# A helical minibinder against uroporphyrin-III C-methyltransferase

The starting design is a minibinder of 65 residues whose four helices are arranged against a surface of helices and loops on uroporphyrin-III C-methyltransferase from Candidatus Micrarchaeota. All structures and effects described here are computed predictions, plausible but untested by experiment.

Target sequence: MLNLAAGMRNPRRLLQKLKNIASNRIKNRMIKIKRVYDKVDIHDGLRILVDRLWPRGIRRSSQNIDLWLKDVAPSTELRKWFMHQPGRWESFKKKYEAELKDSKALAKLVDIALTTDTITMLYSTKDMEHNNALVLLKVLNRRVAAARRRNSNKIKR

Starting binder sequence: MTREYRSMSSAERSLLYLYGAVRAGRSEEAVEAMADRFYELNERITREELEEIKALVRIAIRARQ

Predicted starting complex, target first:
């Protein structure tokens, strides 16, 4: 059993346990997207909430959400501009992509994705058409692929 | 494997992910910066736990050879 306090007393034993757990994990290097209310899967890896608001019905102490990166969600201003006007969706996507271009929060998410095997972005909406998490997934995949190409060329050179 | 994962605290799960970065050959600086980021993004990790995670990361890096 992994135990941080016991590990501080016996680091060698903790490191062996970490090695055993890590060797049994599936290494898919995926970026997944999932409703926060869907069943937790051990293969989800890091579970990262990308909504600005905390999901209803989930305690803040929940162990089912590893990281809350709320600043990567659309700005409050953009969300309010879009709200109740579904004809604005195409413009919303372009505006959200523009917000992401220089986003420090997106840069953090890219770095996390490059550093870990699998991450799962979590969202709460049931709306599969007007889902800003799908826009984020597209942008993130693009950024991670670009970063991996740069790293591959650096190694080759 | 599943039982150990479900029993882990937020700090312990963070250490597991950071250990993955250590195994991938990331520098001490990069892994410690990621630990700081996990602390920023996960309110369940205490400052004391963050310092313990960093100490264990340093030990894991030395053991990597």
């Amino acid at each position: 059993m992994l135990n941080l306090a016991a590990g501080m007393r016996n680091p060698r034993r903790l490191l062996q346990k970490l090695k055993n757990i890590a060797s049994n994990r599936i290494k898919n290097r995926m970026i997944k997207i999932k409703r926060v209310y869907d069943k937790v899967d051990i293969h989800d890896g890091l579970r990262i909430l990308v909504d600005r608001l905390w999901p209803r019905g989930i305690r803040r102490s929940s162990q089912n959400i590893d990281l809350w990166l709320k600043d990567v969600a659309p700005s409050t201003e953009l969300r309010k501009w879009f709200m109740h006007q579904p004809g604005r969706w195409e413009s919303f996507k372009k505006k959200y992509e523009a917000e992401l271009k220089d986003s420090k929060a997106l840069a953090k998410l890219v770095d996390i994705a490059l550093t870990t095997d699998t991450i799962t972005m979590l969202y709460s909406t049931k709306d599969m058409e007007h889902n800003n998490a799908l826009v984020l997934l597209k942008v993130l995949n693009r950024r991670v692929a670009a970063a991996r190409r740069r790293n591959s060329n650096k190694i080759k050179r | 494997m599943t039982r150990e994962y479900r029993s882990m605290s937020s700090a312990e799960r963070s250490l597991l992910y950071l250990y993955g970065a250590v195994r991938a050959g990331r520098s001490e600086e990069a892994v410690e910066a990621m630990a700081d980021r996990f602390y920023e993004l996960n309110e369940r990790i205490t400052r004391e736990e963050l310092e313990e995670i960093k100490a264990l990361v340093r030990i894991a890096i030395r053991a990597r050879q």

The binder's second helix lies against target Leu18, Ile21 and Leu46. Its third helix reaches target Leu67, Leu69 and the stretch from Lys108 to Thr115, and the following loop makes polar contacts with the target loop from Arg60 to Asp66. Its fourth helix covers a nonpolar patch that includes target Leu4, Met8 and Pro11.

## The third helix and the nearby rim

The first step is R23M+L41G. Binder Arg23 only grazes target Lys19, Ala22 and Ser23, whereas binder Leu41 rests on target Leu67 and Leu69 and shares a backbone hydrogen bond with Trp68. Predicted affinity falls sharply, and the variant has no reliable placement. Glycine probably removes useful packing and loosens the helix, although either replacement could contribute.

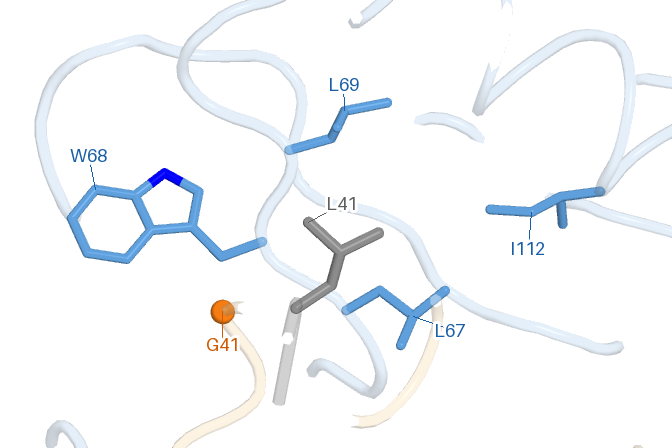
L41G overlaid on the earlier pose near target Leu67, Trp68 and Leu69, with the old side chain gray, the new residue orange and the target's residues blue. The close-ups each come from a single predicted structure, whose polar contacts are dashed; some don't hold up in repeat predictions, and the text doesn't count them.

Next comes M34L+E52G. Binder Met34 lies against target Asp111, Ile112 and Thr115, and binder Glu52 against target Leu4 and Met8. Predicted affinity rises greatly, making this variant the current lead. Leu34 keeps the contacts with Ile112 and Thr115, while Gly52 scarcely reaches Met8. Leucine may fit more neatly, or removing a carboxylate from a nonpolar patch may help. The gain comes despite lost salt bridges from binder Arg13 and Arg37 to target Asp66 and Asp111, respectively.

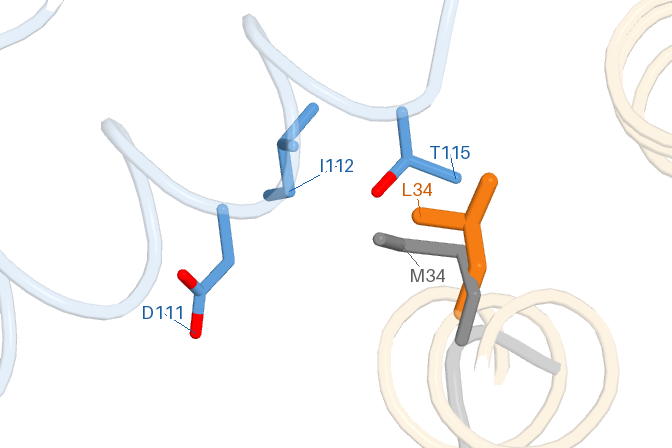
M34L beside target Asp111, Ile112 and Thr115.

R23Y changes a binder arginine that now just brushes target Lys19. The replacement is expected to reduce affinity severely, and no dependable pose emerges. So faint a contact does not explain the loss, though an aromatic ring may be hard to accommodate here.

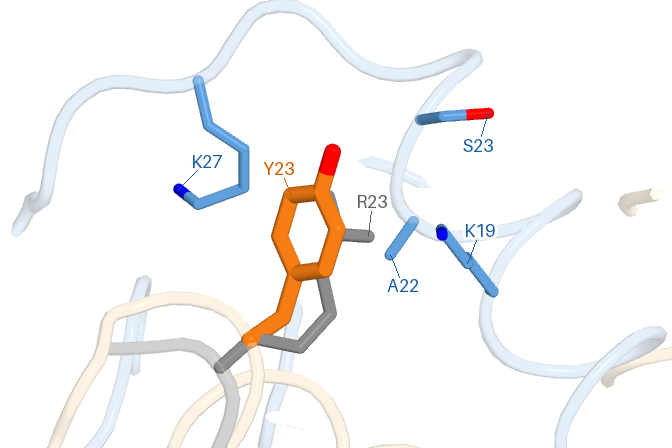
R23Y near target Lys19, Ala22, Ser23 and Lys27.

E40R+E43Y replaces binder Glu40 and Glu43, which form salt bridges with target Lys108 and Arg60, respectively. Predicted affinity decreases steeply, leaving the binding geometry uncertain. Both target partners are positive, so losing the acids, and turning one into a base, probably spoils the charge match.

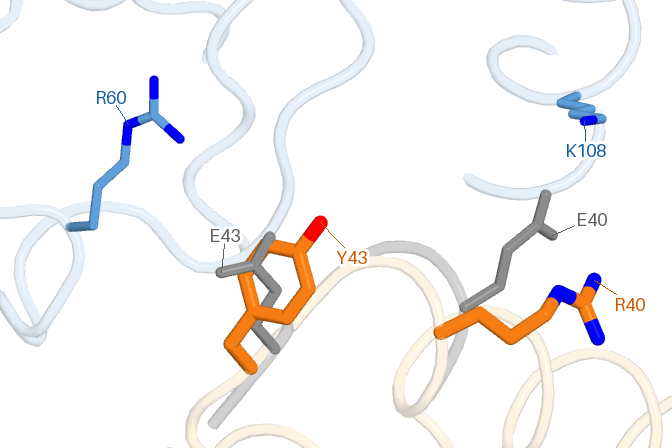
E40R+E43Y with target Arg60 and Lys108.

## The first two helices and their loops

In M8Q+Y17F, binder Met8 starts out against target Leu2. Binder Tyr17 touches target Arg25, Gly45 and Leu46 and hydrogen-bonds to the Gly45 backbone. There is a large fall in predicted affinity, with no trustworthy pose. Phenylalanine lacks the hydroxyl for that bond and glutamine is more polar than methionine, so either could be responsible.

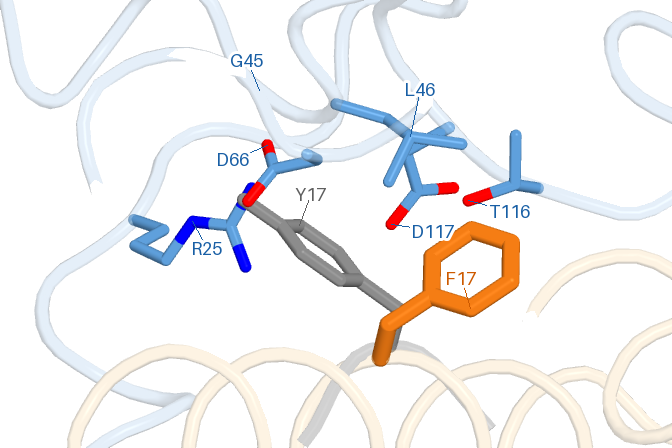
Y17F overlaid on the earlier pose, near target Arg25, Gly45 and Leu46.

E4Y+I53M alters binder Glu4 and Ile53, which lightly touch target Ile21 and Leu4, respectively. Predicted affinity decreases. Tyr4 settles against target Met1, and Met53 remains marginal. Elsewhere, binder Tyr17 shifts its contacts and binder Arg26 loses a hydrogen bond to the target Leu114 backbone, but other bonds form, so the cause is unclear.

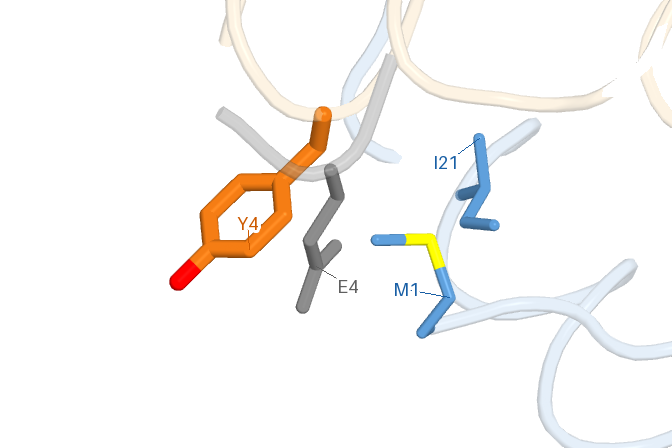
E4Y with target Met1 and Ile21.

The next step is Y19L+R26L. Binder Tyr19 spreads over target Leu15, Leu18 and Lys19. Binder Arg26 bonds to the backbone of target Leu114, touches Thr115 and sits near the similarly charged Arg29. Predicted affinity falls a long way, and the complex cannot be modelled with confidence. Leucine may cover the target helix less well than tyrosine, or may suit the binder loop poorly.

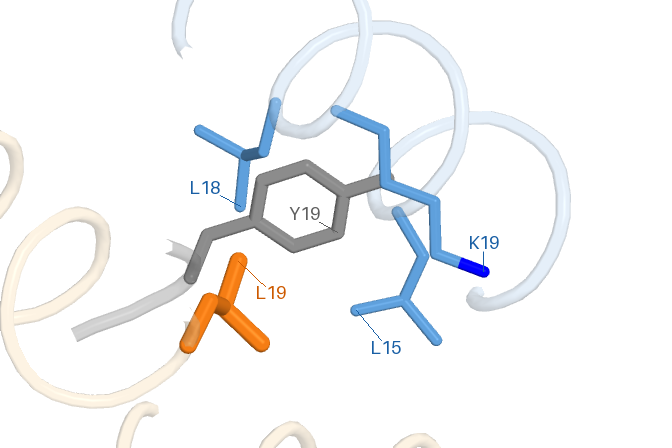
Y19L beside target Leu15, Leu18 and Lys19.

Y5P+L15M involves binder Tyr5, which skims target Gly45 and Asp66, and binder Leu15, which leans on target Leu18. The pair is expected to reduce affinity. Pro5 makes no lasting contact, while Met15 reaches target Leu4 as well as Leu18. Packing is lost elsewhere, including that of binder Met8 on target Leu2, perhaps because proline disturbs the first helix.

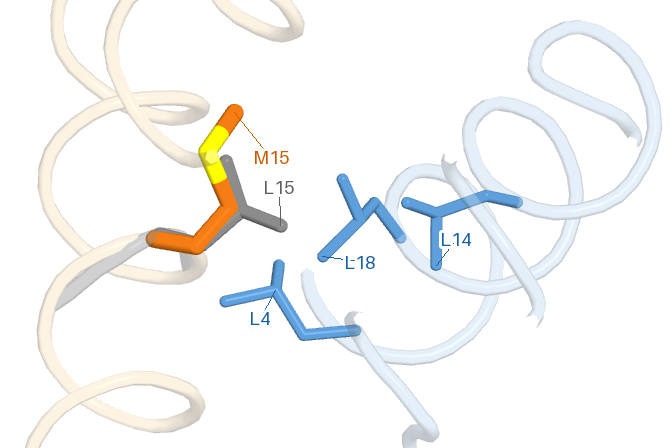
L15M among target Leu4, Leu14 and Leu18.

## The third helix and its flanking loops

L34M+E43P restores methionine where binder Leu34 meets target Ile112 and Thr115, and puts proline where binder Glu43 pairs with target Arg60. Predicted affinity decreases greatly, and no convincing pose is found. Proline cannot form the salt bridge and restricts the loop, but this step cannot separate that cost from the reversal at position 34.

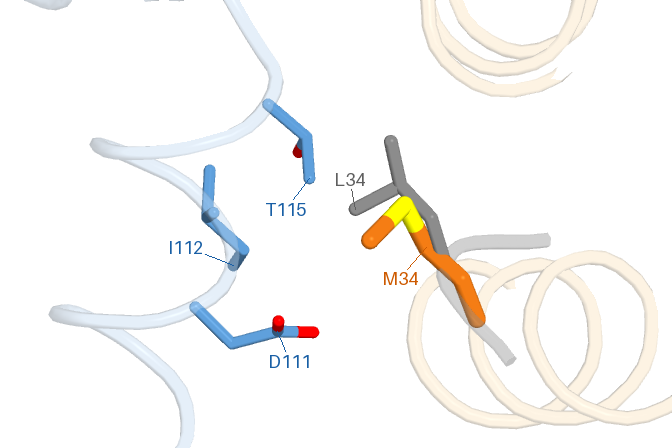
L34M beside target Asp111, Ile112 and Thr115.

R44M acts alone on binder Arg44, which lies along target Ser61 and hydrogen-bonds to the backbones of Arg60, Ser62 and Ile65. Predicted affinity falls sharply. Met44 still touches Ser61 but makes none of those bonds. This suggests that the target loop needs a side chain that donates hydrogen bonds to its carbonyls.

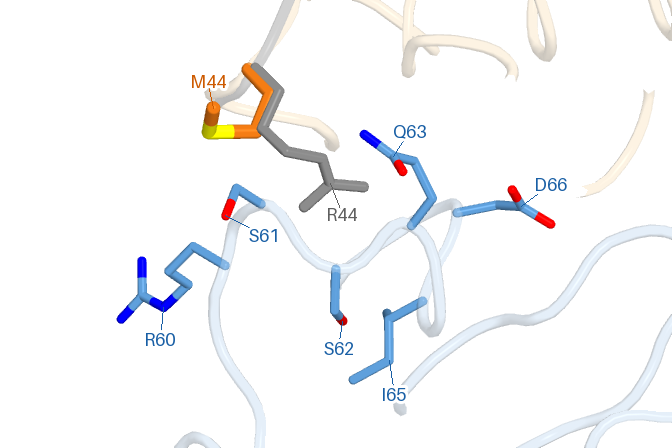
R44M at the target loop containing Arg60, Ser61, Ser62 and Ile65.

R26H+R37K exchanges binder arginines that both lie near positive target residues. Arg26 contacts target Leu114 and Thr115 close to Arg29, and Arg37 rests on target Lys108 and Ile112. Predicted affinity increases, and both replacements enter the current lead. His26 keeps only the Thr115 contact, Lys37 adds a salt bridge to target Asp111, and binder Leu34 now reaches target Thr116. Less repulsion and better charge pairing are plausible reasons, with neither replacement isolated.

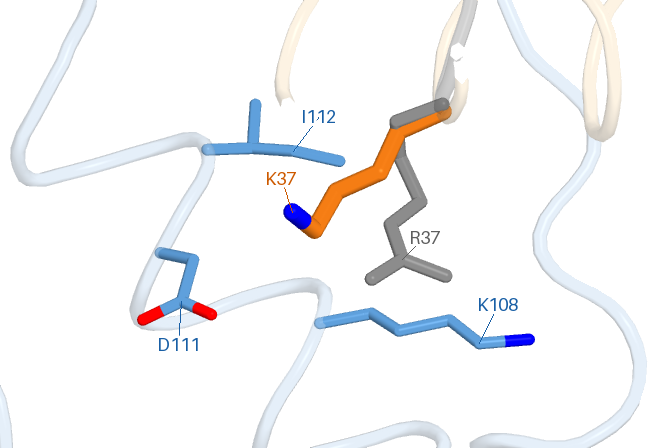
R37K with target Lys108, Asp111 and Ile112.

H26F+L41A follows. Binder His26 touches target Thr115, and binder Leu41 still sits on target Leu67 and Leu69 with its backbone bonded to Trp68. A large decrease in predicted affinity results, and the binder's position becomes uncertain. Alanine is probably too short to span the target leucines, although the phenylalanine may also be at fault.

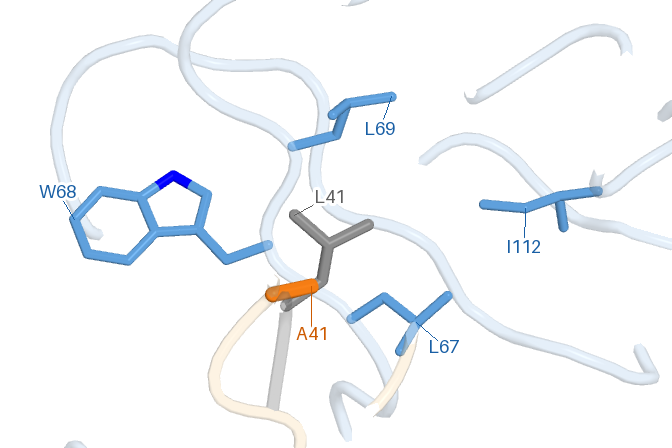
L41A overlaid on the earlier pose, near target Leu67, Trp68 and Leu69.

R23Q returns to binder Arg23, at the fringe of target Lys19, Ala22 and Ser23. This replacement is expected to enhance affinity and joins the current lead. Gln23 has no persistent target contact, while the backbone of binder Met8 gains a hydrogen bond to target Gln63. The local contacts do not explain the gain, but a neutral polar residue may suit this lysine-bearing rim better than a positive or hydrophobic one.

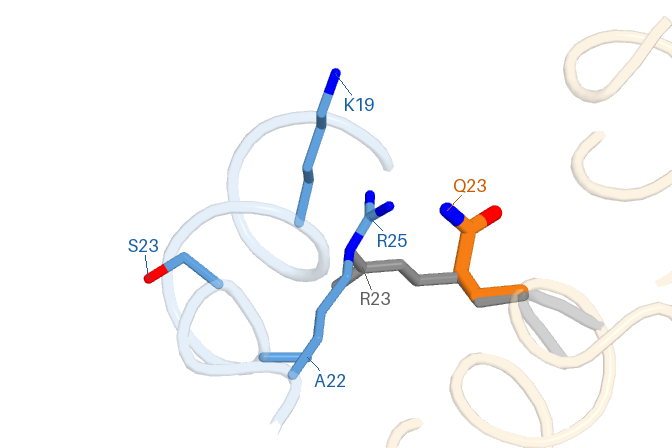
R23Q near target Lys19, Ala22, Ser23 and Arg25.

## The nonpolar patches and the polar target loop

L41A+L56M changes binder Leu41, on target Leu67 and Leu69, together with binder Leu56, on target Met8, Pro11 and Leu14. Predicted affinity falls steeply. Ala41 retains Leu67 and the backbone bond to target Trp68 but loses Leu69. Met56 adds target Leu15, which binder Ala60 no longer touches. Every variant that shortens Leu41 fares badly, which suggests that its bulk matters, though each also carries another replacement.

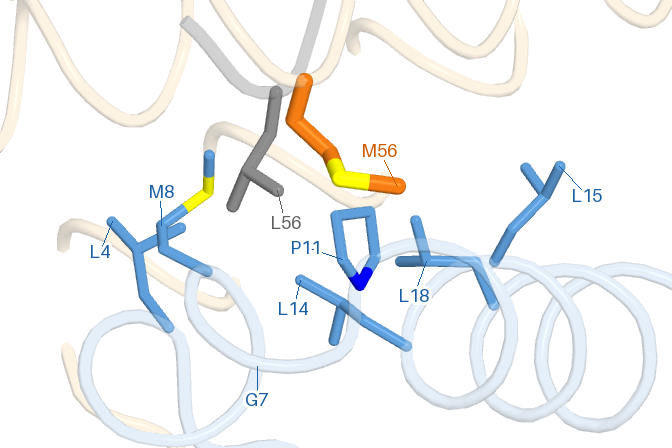
L56M among target Met8, Pro11, Leu14 and Leu15.

In S10N+F38L, the backbone of binder Ser10 begins bonded to target Gln63, and binder Phe38 lies against target Leu46 and Leu67. The combination is expected to reduce affinity greatly, and it yields no secure pose. Leucine may underfill the space left by the ring, or asparagine may disturb the start of the second helix.

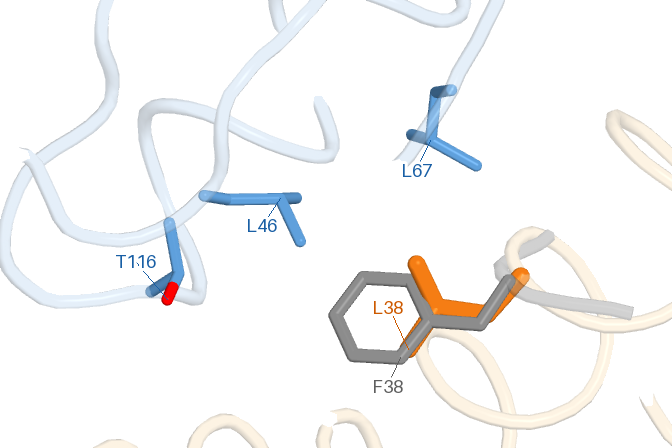
F38L with target Leu46, Leu67 and Thr116.

E43P is now tried alone, replacing the binder glutamate paired with target Arg60. Predicted affinity decreases. Pro43 holds no steady contact, and the bond between binder Met8 and target Gln63 disappears. Together with the earlier tyrosine and proline variants, this points to a useful salt bridge, although proline may also strain the loop.

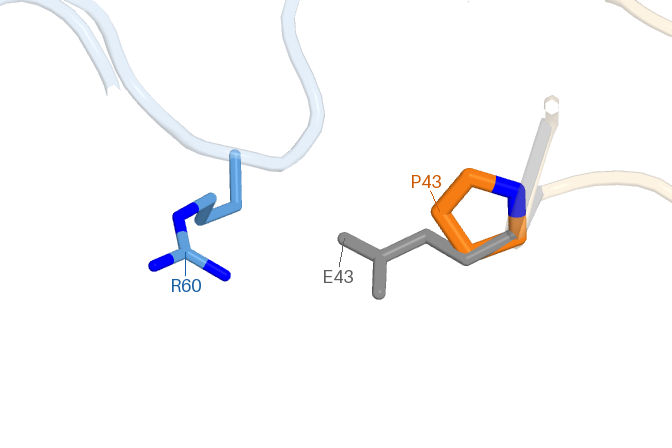
E43P beside target Arg60.

R44K+A63K concerns binder Arg44, which touches target Ser61 and bonds to the Ser62 and Ile65 backbones, and binder Ala63, which has no regular partner. Predicted affinity falls. Lys44 preserves those loop contacts, but Lys63 approaches target Arg12, and binder Met8 loses its bond to target Gln63. Repulsion at position 63 is a reasonable explanation, though lysine could also be a poorer fit at position 44.

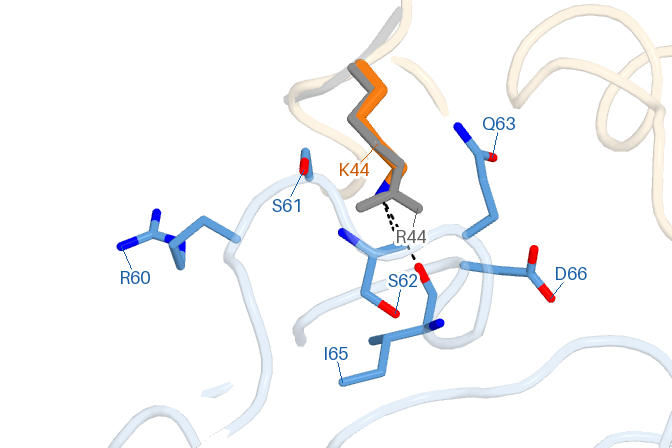
R44K at the target loop containing Ser61, Ser62 and Ile65.

## The interface as a whole

The best design carries M34L+E52G, R26H+R37K and R23Q. Its predicted affinity is far above that of the starting design, and its interface is modelled with confidence.

Final binder sequence: MTREYRSMSSAERSLLYLYGAVQAGHSEEAVEALADKFYELNERITREELEGIKALVRIAIRARQ

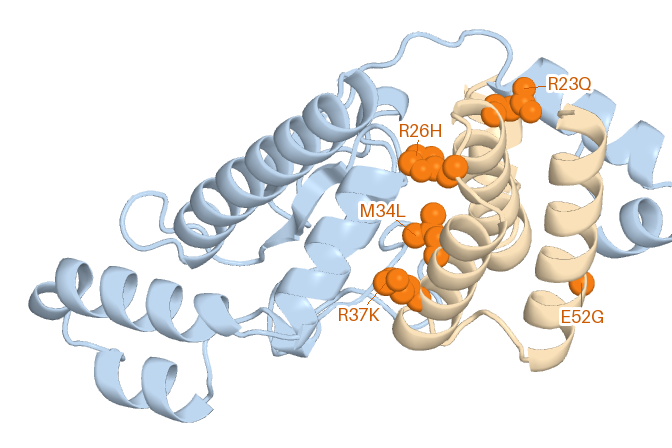
The final complex, with the target pale blue, the binder pale orange and the side chains that differ from the start as orange spheres.

The predictions favor substantial nonpolar side chains over the target's leucines: binder Phe38 and Leu41 against target Leu46, Leu67 and Leu69, and binder Tyr19 and Leu56 along the target helix bearing Leu14 and Leu18. They also favor binder Leu34 beside target Ile112, and binder Tyr17 with its hydroxyl at the target Gly45 backbone. These preferences all rest on paired replacements, so each is tentative.

Around this packing, the predictions favor complementary polar groups. The clearest cases are a hydrogen-bond donor, preferably arginine, at binder position 44, an acid at 43 facing target Arg60, and neutral glutamine at 23. Paired replacements also support binder Glu40 opposite target Lys108, binder Lys37 opposite target Asp111, histidine at binder position 26 and glycine at 52.

In the binder, the predictions disfavor shortening Leu41, placing tyrosine at 23 or methionine at 44, and introducing proline at 43 or perhaps 5. Positive charge near target Arg12, Arg29 or Lys108 also appears unhelpful unless it has an acidic partner.